A lone tryptophan marked one edge of the site examined on TtgR, an HTH-type transcriptional regulator from Burkholderiales. The rest of this largely helical surface mixed charged side chains with a nonpolar patch of leucine, proline, methionine and alanine.

Target sequence: MARRTKEEALATRELILDAAERVFHQRGVSRTSLQEIAKDAGLTRGAIYWHFDNKGELFHAMMERVTLPMMARMTEITPDDEARPLDKIRRNTATALRQVATEPQVRRVFEIAMQKVEYVDEMQEMQQRKISGRNECMDDMQRLLQIAQQLGHIKADAHLRNATIGLFALVGGIKYNWLLDPQAFDLEAVGLATLDAYLAGLKTSSVV

Starting 79-residue minibinder: MLLSDLSPEDQRKLKRLAINALDFAFREAKKAGLSTASATDALREELKDFELNDEPKKKIERYIKVMERYYEREDEAKK

In silico complex, binder last:
Amino acid sequence: MARRTKEEALATRELILDAAERVFHQRGVSRTSLQEIAKDAGLTRGAIYWHFDNKGELFHAMMERVTLPMMARMTEITPDDEARPLDKIRRNTATALRQVATEPQVRRVFEIAMQKVEYVDEMQEMQQRKISGRNECMDDMQRLLQIAQQLGHIKADAHLRNATIGLFALVGGIKYNWLLDPQAFDLEAVGLATLDAYLAGLKTSSVV
Amino acid sequence: MLLSDLSPEDQRKLKRLAINALDFAFREAKKAGLSTASATDALREELKDFELNDEPKKKIERYIKVMERYYEREDEAKK
């Protein structure tokens, strides 16, 4: 593909993704058609189908613009992180909560993903993608807990998978409740306090 | 020029454009029949053609690594 044609395609793709964020946020994913997104973007129906085979693929691309940098940060474990894995969990959590609270695009995308999608009909395949993404995040978190256990920072008898599920559910639940009513509490402050209480239950008594 | 020299808003815009470009190129490679590994290798070769400072290049490489891991897992799930 010629460089100019590729640049034009990327610019149009940006318009489509921006329109998807607006229309999915307004109407929910299930009630939104690709034609409605095209209309919002000022584009033809054919232009959208050139870029995206279906609504599920468009939804995934919309999510990826926000989630890919977050996942990249979580995946990278430095030697300092290996020495202080619980601090890494805390930093990753703090950064994610702050982005949700302070970046309008991040908040909007998470509102759609957590509160405005039903995994039925043409969206059923996206449930498997959500599970895969969740499992990626949980695997990264569990690796840090495993390192913490090997170092004696958390109890030797802690069940790492159960702890990971609980931690993921805790952070997810705090985000979900905040997105329902963003004025109710300080997301980062409450989220980190709750995380700290959860991690305290896992820590060995001498490492408080 | 360092990424940190840009305003926070411009940094976010550049990040958005980079991710969109990566996703577009990856999906084009997959439509052409490339495996996930070959598609991400193609992205890495394109990255070498850009005259970027080390920090932006490292960030983009981390994005490619995450995409590779995610789509390899997705490929396994479809078997």
């Amino acid at each position: 593909m010629a460089r100019r044609t590729k640049e034009e395609a990327l610019a149009t793709r940006e318009l489509i993704l921006d329109a998807a964020e607006r229309v999915f946020h307004q109407r929910g994913v299930s009630r939104t058609s690709l034609q409605e997104i095209a209309k919002d973007a000022g584009l033809t129906r054919g232009a959208i189908y050139w870029h995206f085979d279906n609504k599920g693929e468009l939804f995934h691309a919309m999510m990826e613009r926000v989630t890919l940098p977050m996942m990249a940060r979580m995946t990278e474990i430095t030697p300092d992180d290996e020495a202080r894995p619980l601090d890494k969990i805390r930093r990753n959590t703090a950064t994610a909560l702050r982005q949700v609270a302070t970046e309008p695009q991040v908040r909007r995308v998470f509102e759609i993903a957590m509160q405005k999608v039903e995994y039925v009909d043409e969206m059923q395949e996206m449930q498997q993608r959500k599970i895969s993404g969740r499992n990626e995040c949980m695997d990264d978190m569990q690796r840090l807990l495993q390192i913490a256990q090997q170092l004696g920072h958390i109890k030797a008898d802690a069940h790492l998978r159960n702890a990971t599920i609980g931690l993921f559910a805790l952070v997810g639940g705090i985000k979900y409740n905040w997105l329902l009513d963003p004025q109710a509490f300080d997301l980062e402050a409450v989220g980190l306090a709750t995380l700290d209480a959860y991690l305290a239950g896992l820590k060995t008594s001498s490492v408080v | 020029m360092l990424l940190s020299d840009l305003s926070p808003e411009d940094q976010r815009k550049l990040k958005r454009l980079a991710i969109n470009a990566l996703d577009f190129a990856f999906r084009e490679a997959k439509k052409a029949g490339l495996s996930t590994a070959s598609a991400t290798d193609a992205l890495r070769e394109e990255l070498k053609d850009f005259e970027l400072n080390d920090e932006p290049k490292k960030k983009i490489e981390r994005y490619i690594k995450v995409m590779e891991r995610y789509y390899e897992r997705e490929d396994e799930a479809k078997k």

All structures and outcomes described here were computed, and none was measured. Each mutant was built from the best design so far, the incumbent, and compared with it. Mutations always refer to the binder, which met the target mainly through its first and third helices.

The first mutation, Y70T, replaced a third-helix tyrosine that lay against target H60 and S132. The mutant scored far below the starting design and could not be placed reliably on the target. Threonine was probably too short to cover the surface reached by the ring.

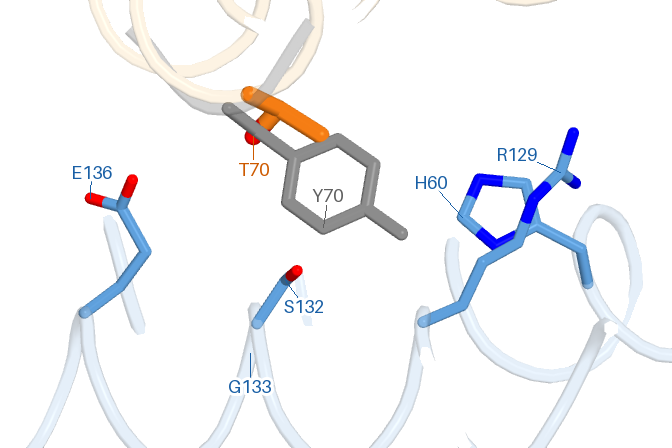
Y70T overlaid on the earlier pose near target H60 and S132, with the old side chain gray, the new one orange and target residues blue. Each close-up shows one of several predicted models, with close polar atoms joined by dashes; the text follows the consensus of the predictions, so the two can differ.

L17N, D23R and R73K were made together. Binder L17 had touched target E14, D23 had paired with R13, and R73 had formed salt bridges to E136 and D139. This combination was a much poorer predicted binder, with no dependable pose. An arginine at 23 might have been repelled by target R13, although its effect was not isolated.

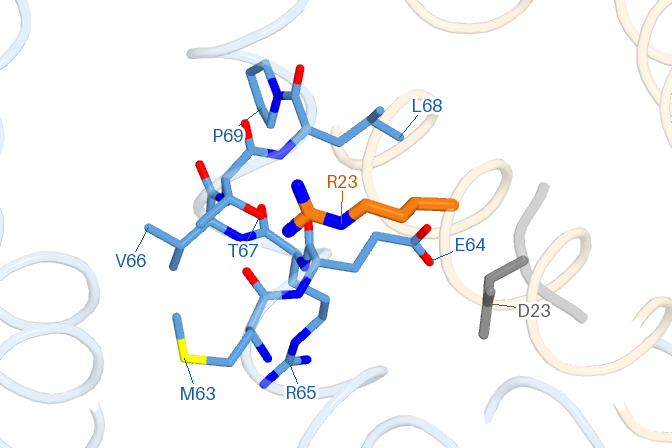
D23R overlaid on the earlier pose near target E64, R65 and L68.

Next came F24E, K31Q, R62K and E74V. Binder F24 had nestled among target M1, K6, A9, L10, R13 and W50, while K31 grazed W50, R62 paired with E76 and E74 with R129. The set was predicted to be severely damaging, and its binding mode was uncertain. Exchanging a well-packed ring for a carboxylate was one plausible cause.

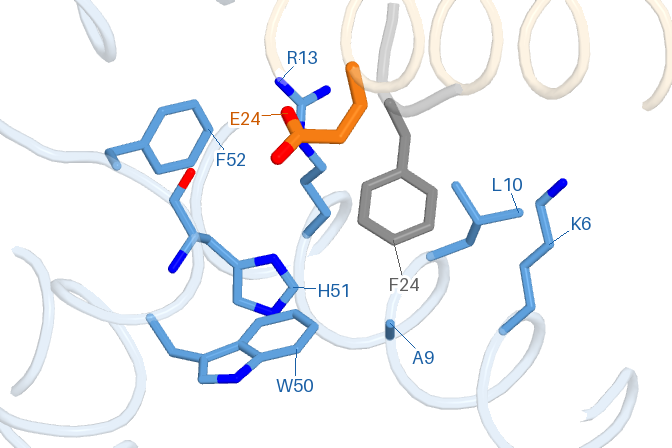
F24E overlaid on the earlier pose among target K6, L10, R13 and W50.

E46V altered a second-helix glutamate that formed a salt bridge with target K6. It underperformed heavily in silico, and no trustworthy complex emerged. Valine cannot form that pair and is less suited to a helix, but the contacts alone did not explain so large a loss.

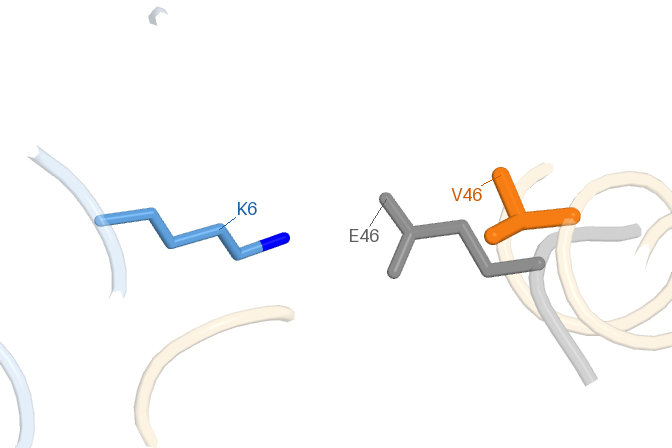
E46V overlaid on the earlier pose beside target K6.

V66A shortened a third-helix residue seated on target L68, M71 and A72. The mutant came out far behind in the prediction, without a well-defined pose. Alanine presumably left this nonpolar patch underfilled.

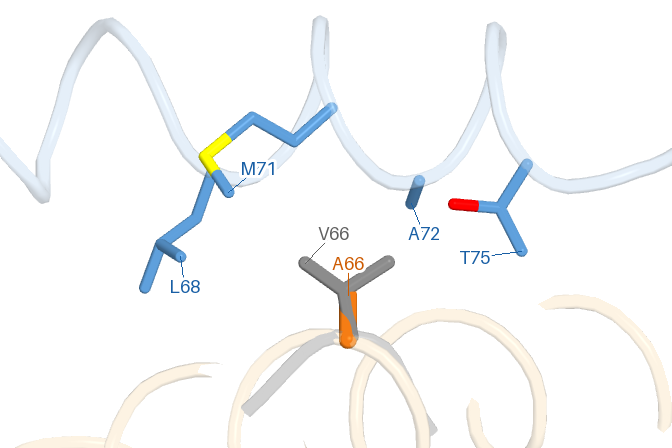
V66A beside target L68, M71, A72 and T75.

I19V removed a methyl group from a first-helix residue resting on target R65, L68 and P69. It was a better predicted binder and became the incumbent. The valine kept those partners and added E64. Elsewhere, binder R16 reached target Q105, R73 reached S132 and A77 reached Q128, although the salt bridges from R16 and E46 lapsed. The smaller side chain may have let the helices settle more closely.

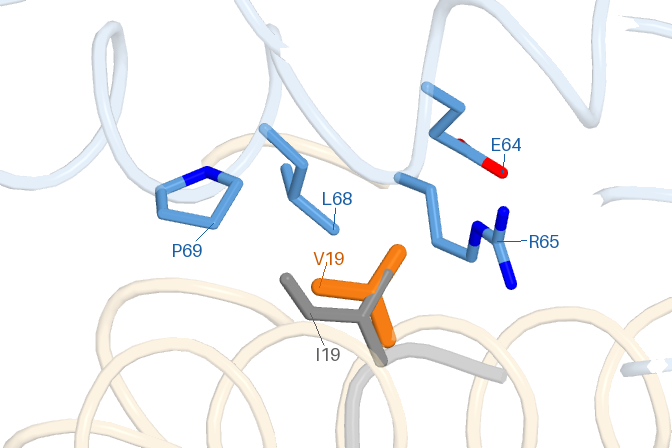
I19V against target E64, R65, L68 and P69.

R16Y, A21H and R27K were then introduced along the first helix. Binder R16 had hydrogen-bonded to target Q105 and lain against the like-charged R65, A21 had touched L10, and R27 had paired with E57. The mutant scored far below the incumbent and lacked a credible pose. Histidine may have been too bulky for the space beside target L10.

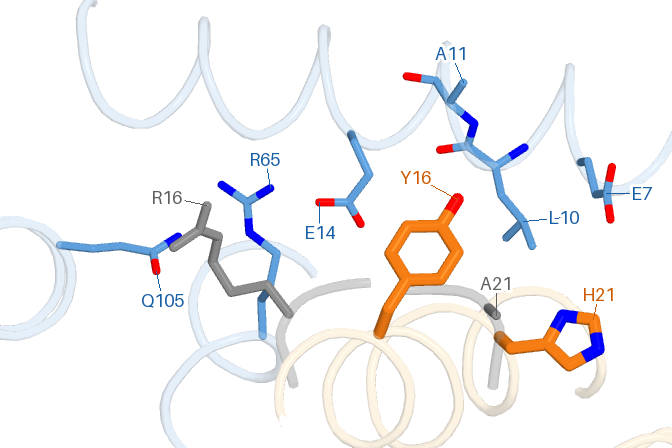
R16Y and A21H near target L10, E14, R65 and Q105.

Another mutant combined R16Y and A21H with N20V, replacing an asparagine that hydrogen-bonded to target R13, E14 and the backbone of L10. It too came out far behind in the prediction, with its placement unresolved. Crowding at 21 was again possible, but the two shared mutations could not be separated.

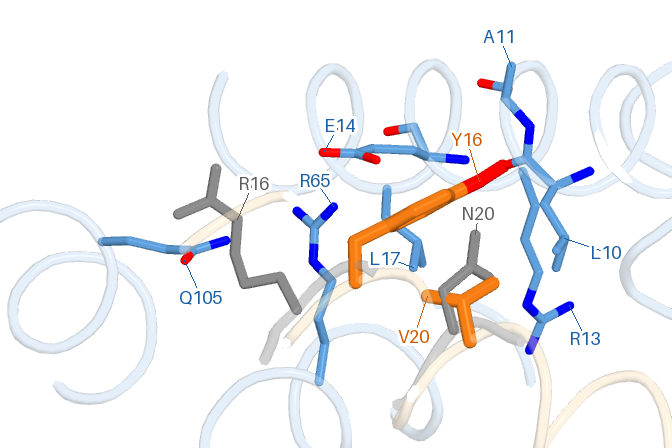
R16Y and N20V near target R13, E14, R65 and Q105.

D23S, R62Q and E74Y each removed a salt bridge, to target R13, E76 and R129 respectively. Together they outperformed the incumbent in silico and were carried forward. Binder S23 hydrogen-bonded to target E64, where the aspartate had faced a like charge, and Q62 only brushed the surface. Y74 spread across target E125, Q128 and R129, with a hydrogen bond to E125. Broader packing and reduced repulsion could both have contributed.

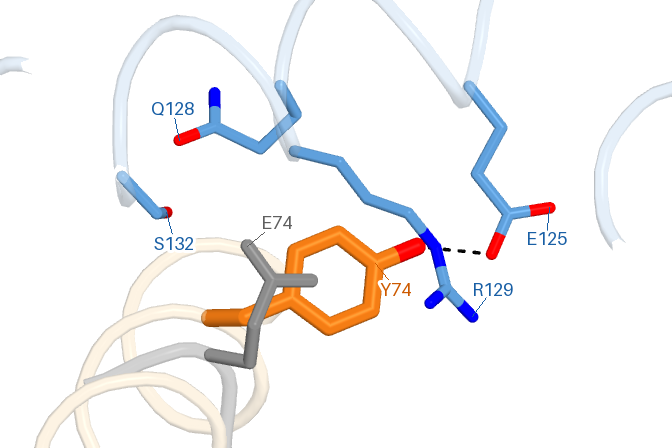
E74Y beside target E125, Q128 and R129.

K15F, R16Y, L17E and Y71F followed. In the incumbent, K15 had no persistent partner, R16 paired with target E14, L17 skimmed that same glutamate, and Y71 hydrogen-bonded to H60 and E64. The result was a far poorer predicted binder with no reliable pose. Losing the hydroxyl at 71 and placing an acid near target E14 were both possible causes.

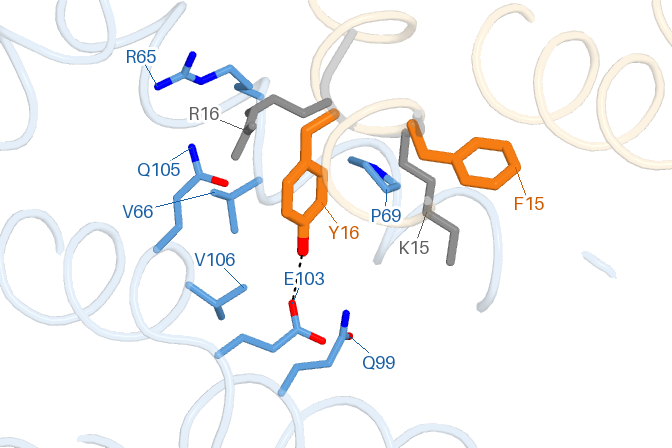
R16Y and K15F near target R65, P69, E103 and Q105.

F24T, Y63W, R69D and R73Y spanned both main helices. Binder F24 had occupied the site beside target W50, Y63 had covered L68, P69 and A72, and the arginines had engaged E136, D139 and D140. These mutations were predicted to be highly damaging, leaving the pose in doubt. An aspartate facing target acids and the loss of the ring at 24 were likely liabilities.

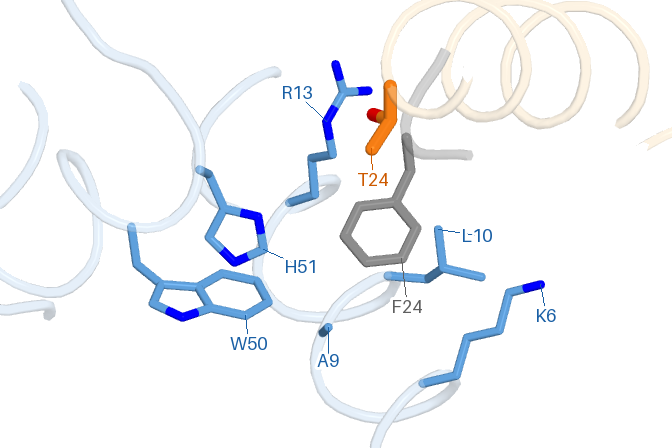
F24T overlaid on the earlier pose among target K6, L10, R13 and W50.

F24Y added a hydroxyl to the ring that contacted target K6, A9, L10, R13 and W50. It was predicted to be tolerated, scoring about level with the incumbent, which was retained. Tyrosine kept these partners apart from W50, suggesting that either aromatic ring could serve.

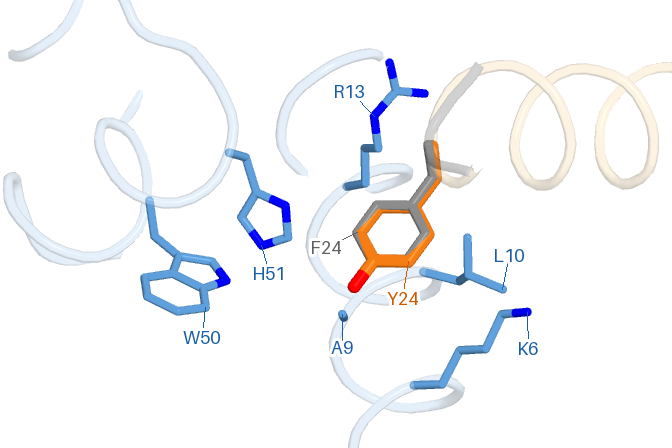
F24Y among target K6, A9, L10, R13 and W50.

N20V was next combined with K58R and Y63I. Binder N20 had hydrogen-bonded to target L10, R13 and E14, K58 had no lasting contact, and Y63 had covered L68, P69 and A72. The mutant underperformed in silico. V20 traded the hydrogen bonds for packing on target R13, E14 and R65, and R58 grazed E76. I63 retained only L68, so thinner coverage of the nonpolar patch may have been responsible.

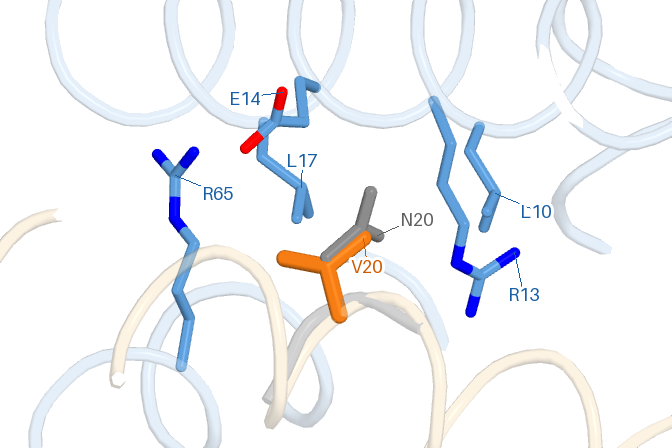
N20V near target R13, E14 and R65.

R27G, R73Y, Y74F and K78A changed four polar contact residues. R27 had bound target D53, E57 and the backbone of W50 and H51, and R73 had paired with E136 and D139. Y74 and K78 had both engaged E125. This mutant scored below the incumbent. G27 and A78 lost touch with the target, F74 kept only R129, and Y73 preserved its packing but offered D139 just a hydrogen bond. The missing charge pairs probably added to the deficit.

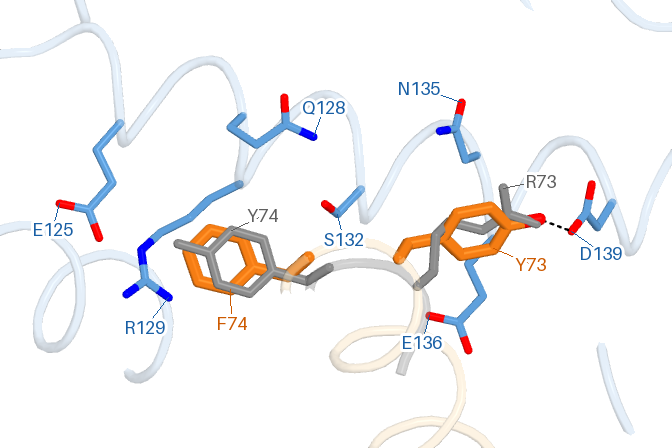
R73Y and Y74F near target E125, R129, E136 and D139.

Y71L replaced the third-helix tyrosine that hydrogen-bonded to target H60 and E64. It was a poorer predicted binder. Leucine made no sustained contact, and binder R16 shifted from target E14 toward E103 and Q105. This single change suggested that position 71 needed the reach and hydroxyl of tyrosine.

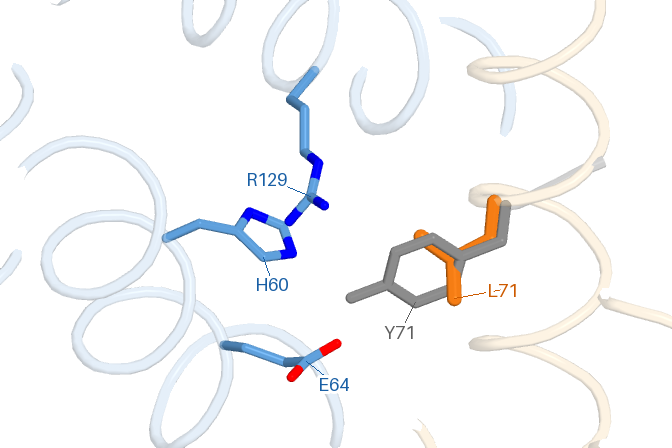
Y71L near target H60 and E64.

R16Y, N20V and F24Y were then brought together with F50L. Binder R16 had paired with target E14 while lying against R65, N20 had hydrogen-bonded to L10, R13 and E14, and F24 had sat beside W50. Binder F50, in a loop, had no regular partner. The combination was predicted to be advantageous and became the incumbent.

Y16 packed on target R65, V66 and Q105, and V20 on R13, E14 and R65. Y24 extended to target H51, S23 gained a hydrogen bond to R13, and L50 remained off the interface. Uncharged side chains may have suited the long stem of target R65, though no mutation could be credited alone. Since R16Y and N20V had also appeared in losing mutants, their value evidently depended on the accompanying changes.

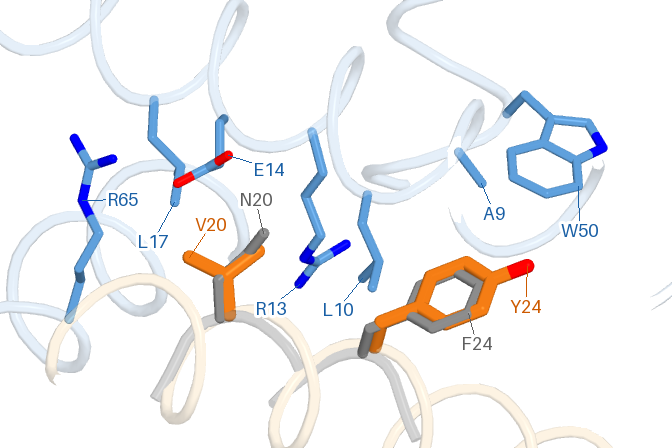
F24Y and N20V near target R13, E14, W50 and R65.

Y63I, Y70R and Y74E each removed a third-helix tyrosine. Y63 had covered target L68, P69 and A72, Y74 had lain on Q128 and R129, and Y70 had packed on H60, R129, S132 and G133 while hydrogen-bonding to the R129 backbone. The mutant came out behind in the prediction. I63 lost target A72, E74 hardly reached R129, and R70 formed salt bridges with E64 and E136. The new charge pairs apparently did not make up for the lost aromatic packing.

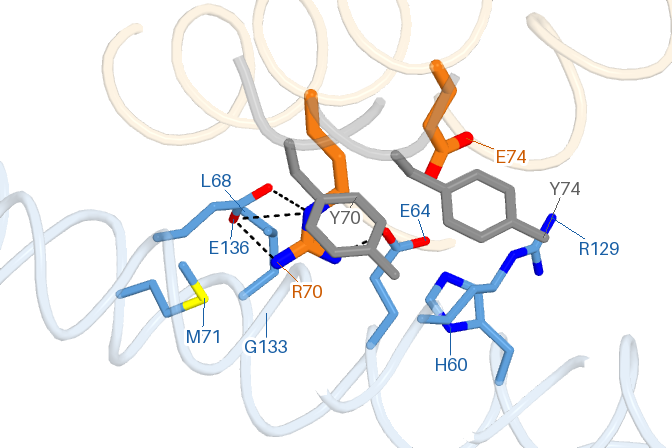
Y70R and Y74E near target H60, E64, R129 and E136.

The best design overall therefore carried I19V, then D23S, R62Q and E74Y, and then R16Y, N20V, F24Y and F50L. It was a far better predicted binder than the starting design, with a confidently modelled interface.

Final sequence: MLLSDLSPEDQRKLKYLAVVALSYAFREAKKAGLSTASATDALREELKDLELNDEPKKKIEQYIKVMERYYERYDEAKK

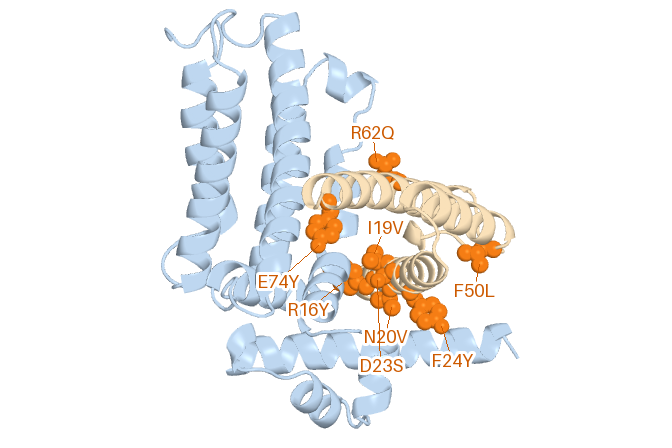
The final complex, with the target pale blue, the binder pale orange and side chains that differ from the start shown as orange spheres.

The predictions favored a binder that covered the nonpolar patch around target L68 with valines at 19 and 66 and a tyrosine at 63. They also favored an aromatic ring at 24 beside target W50, and tyrosines at 70 and 71 near target H60. Tyrosines at 16 and 74, valine at 20 and serine at 23 were preferred as well, though only within combinations.

Charge was retained where it met complementary groups, with binder R69 and R73 facing target E136, D139 and D140, R27 facing D53, and E46 facing K6. Tested singly, threonine at 70, alanine at 66, leucine at 71 and valine at 46 were all disfavored. Less directly, the predictions argued against bulk at 21, a nonaromatic residue at 24, isoleucine at 63, and charges that matched those of the neighboring target residues.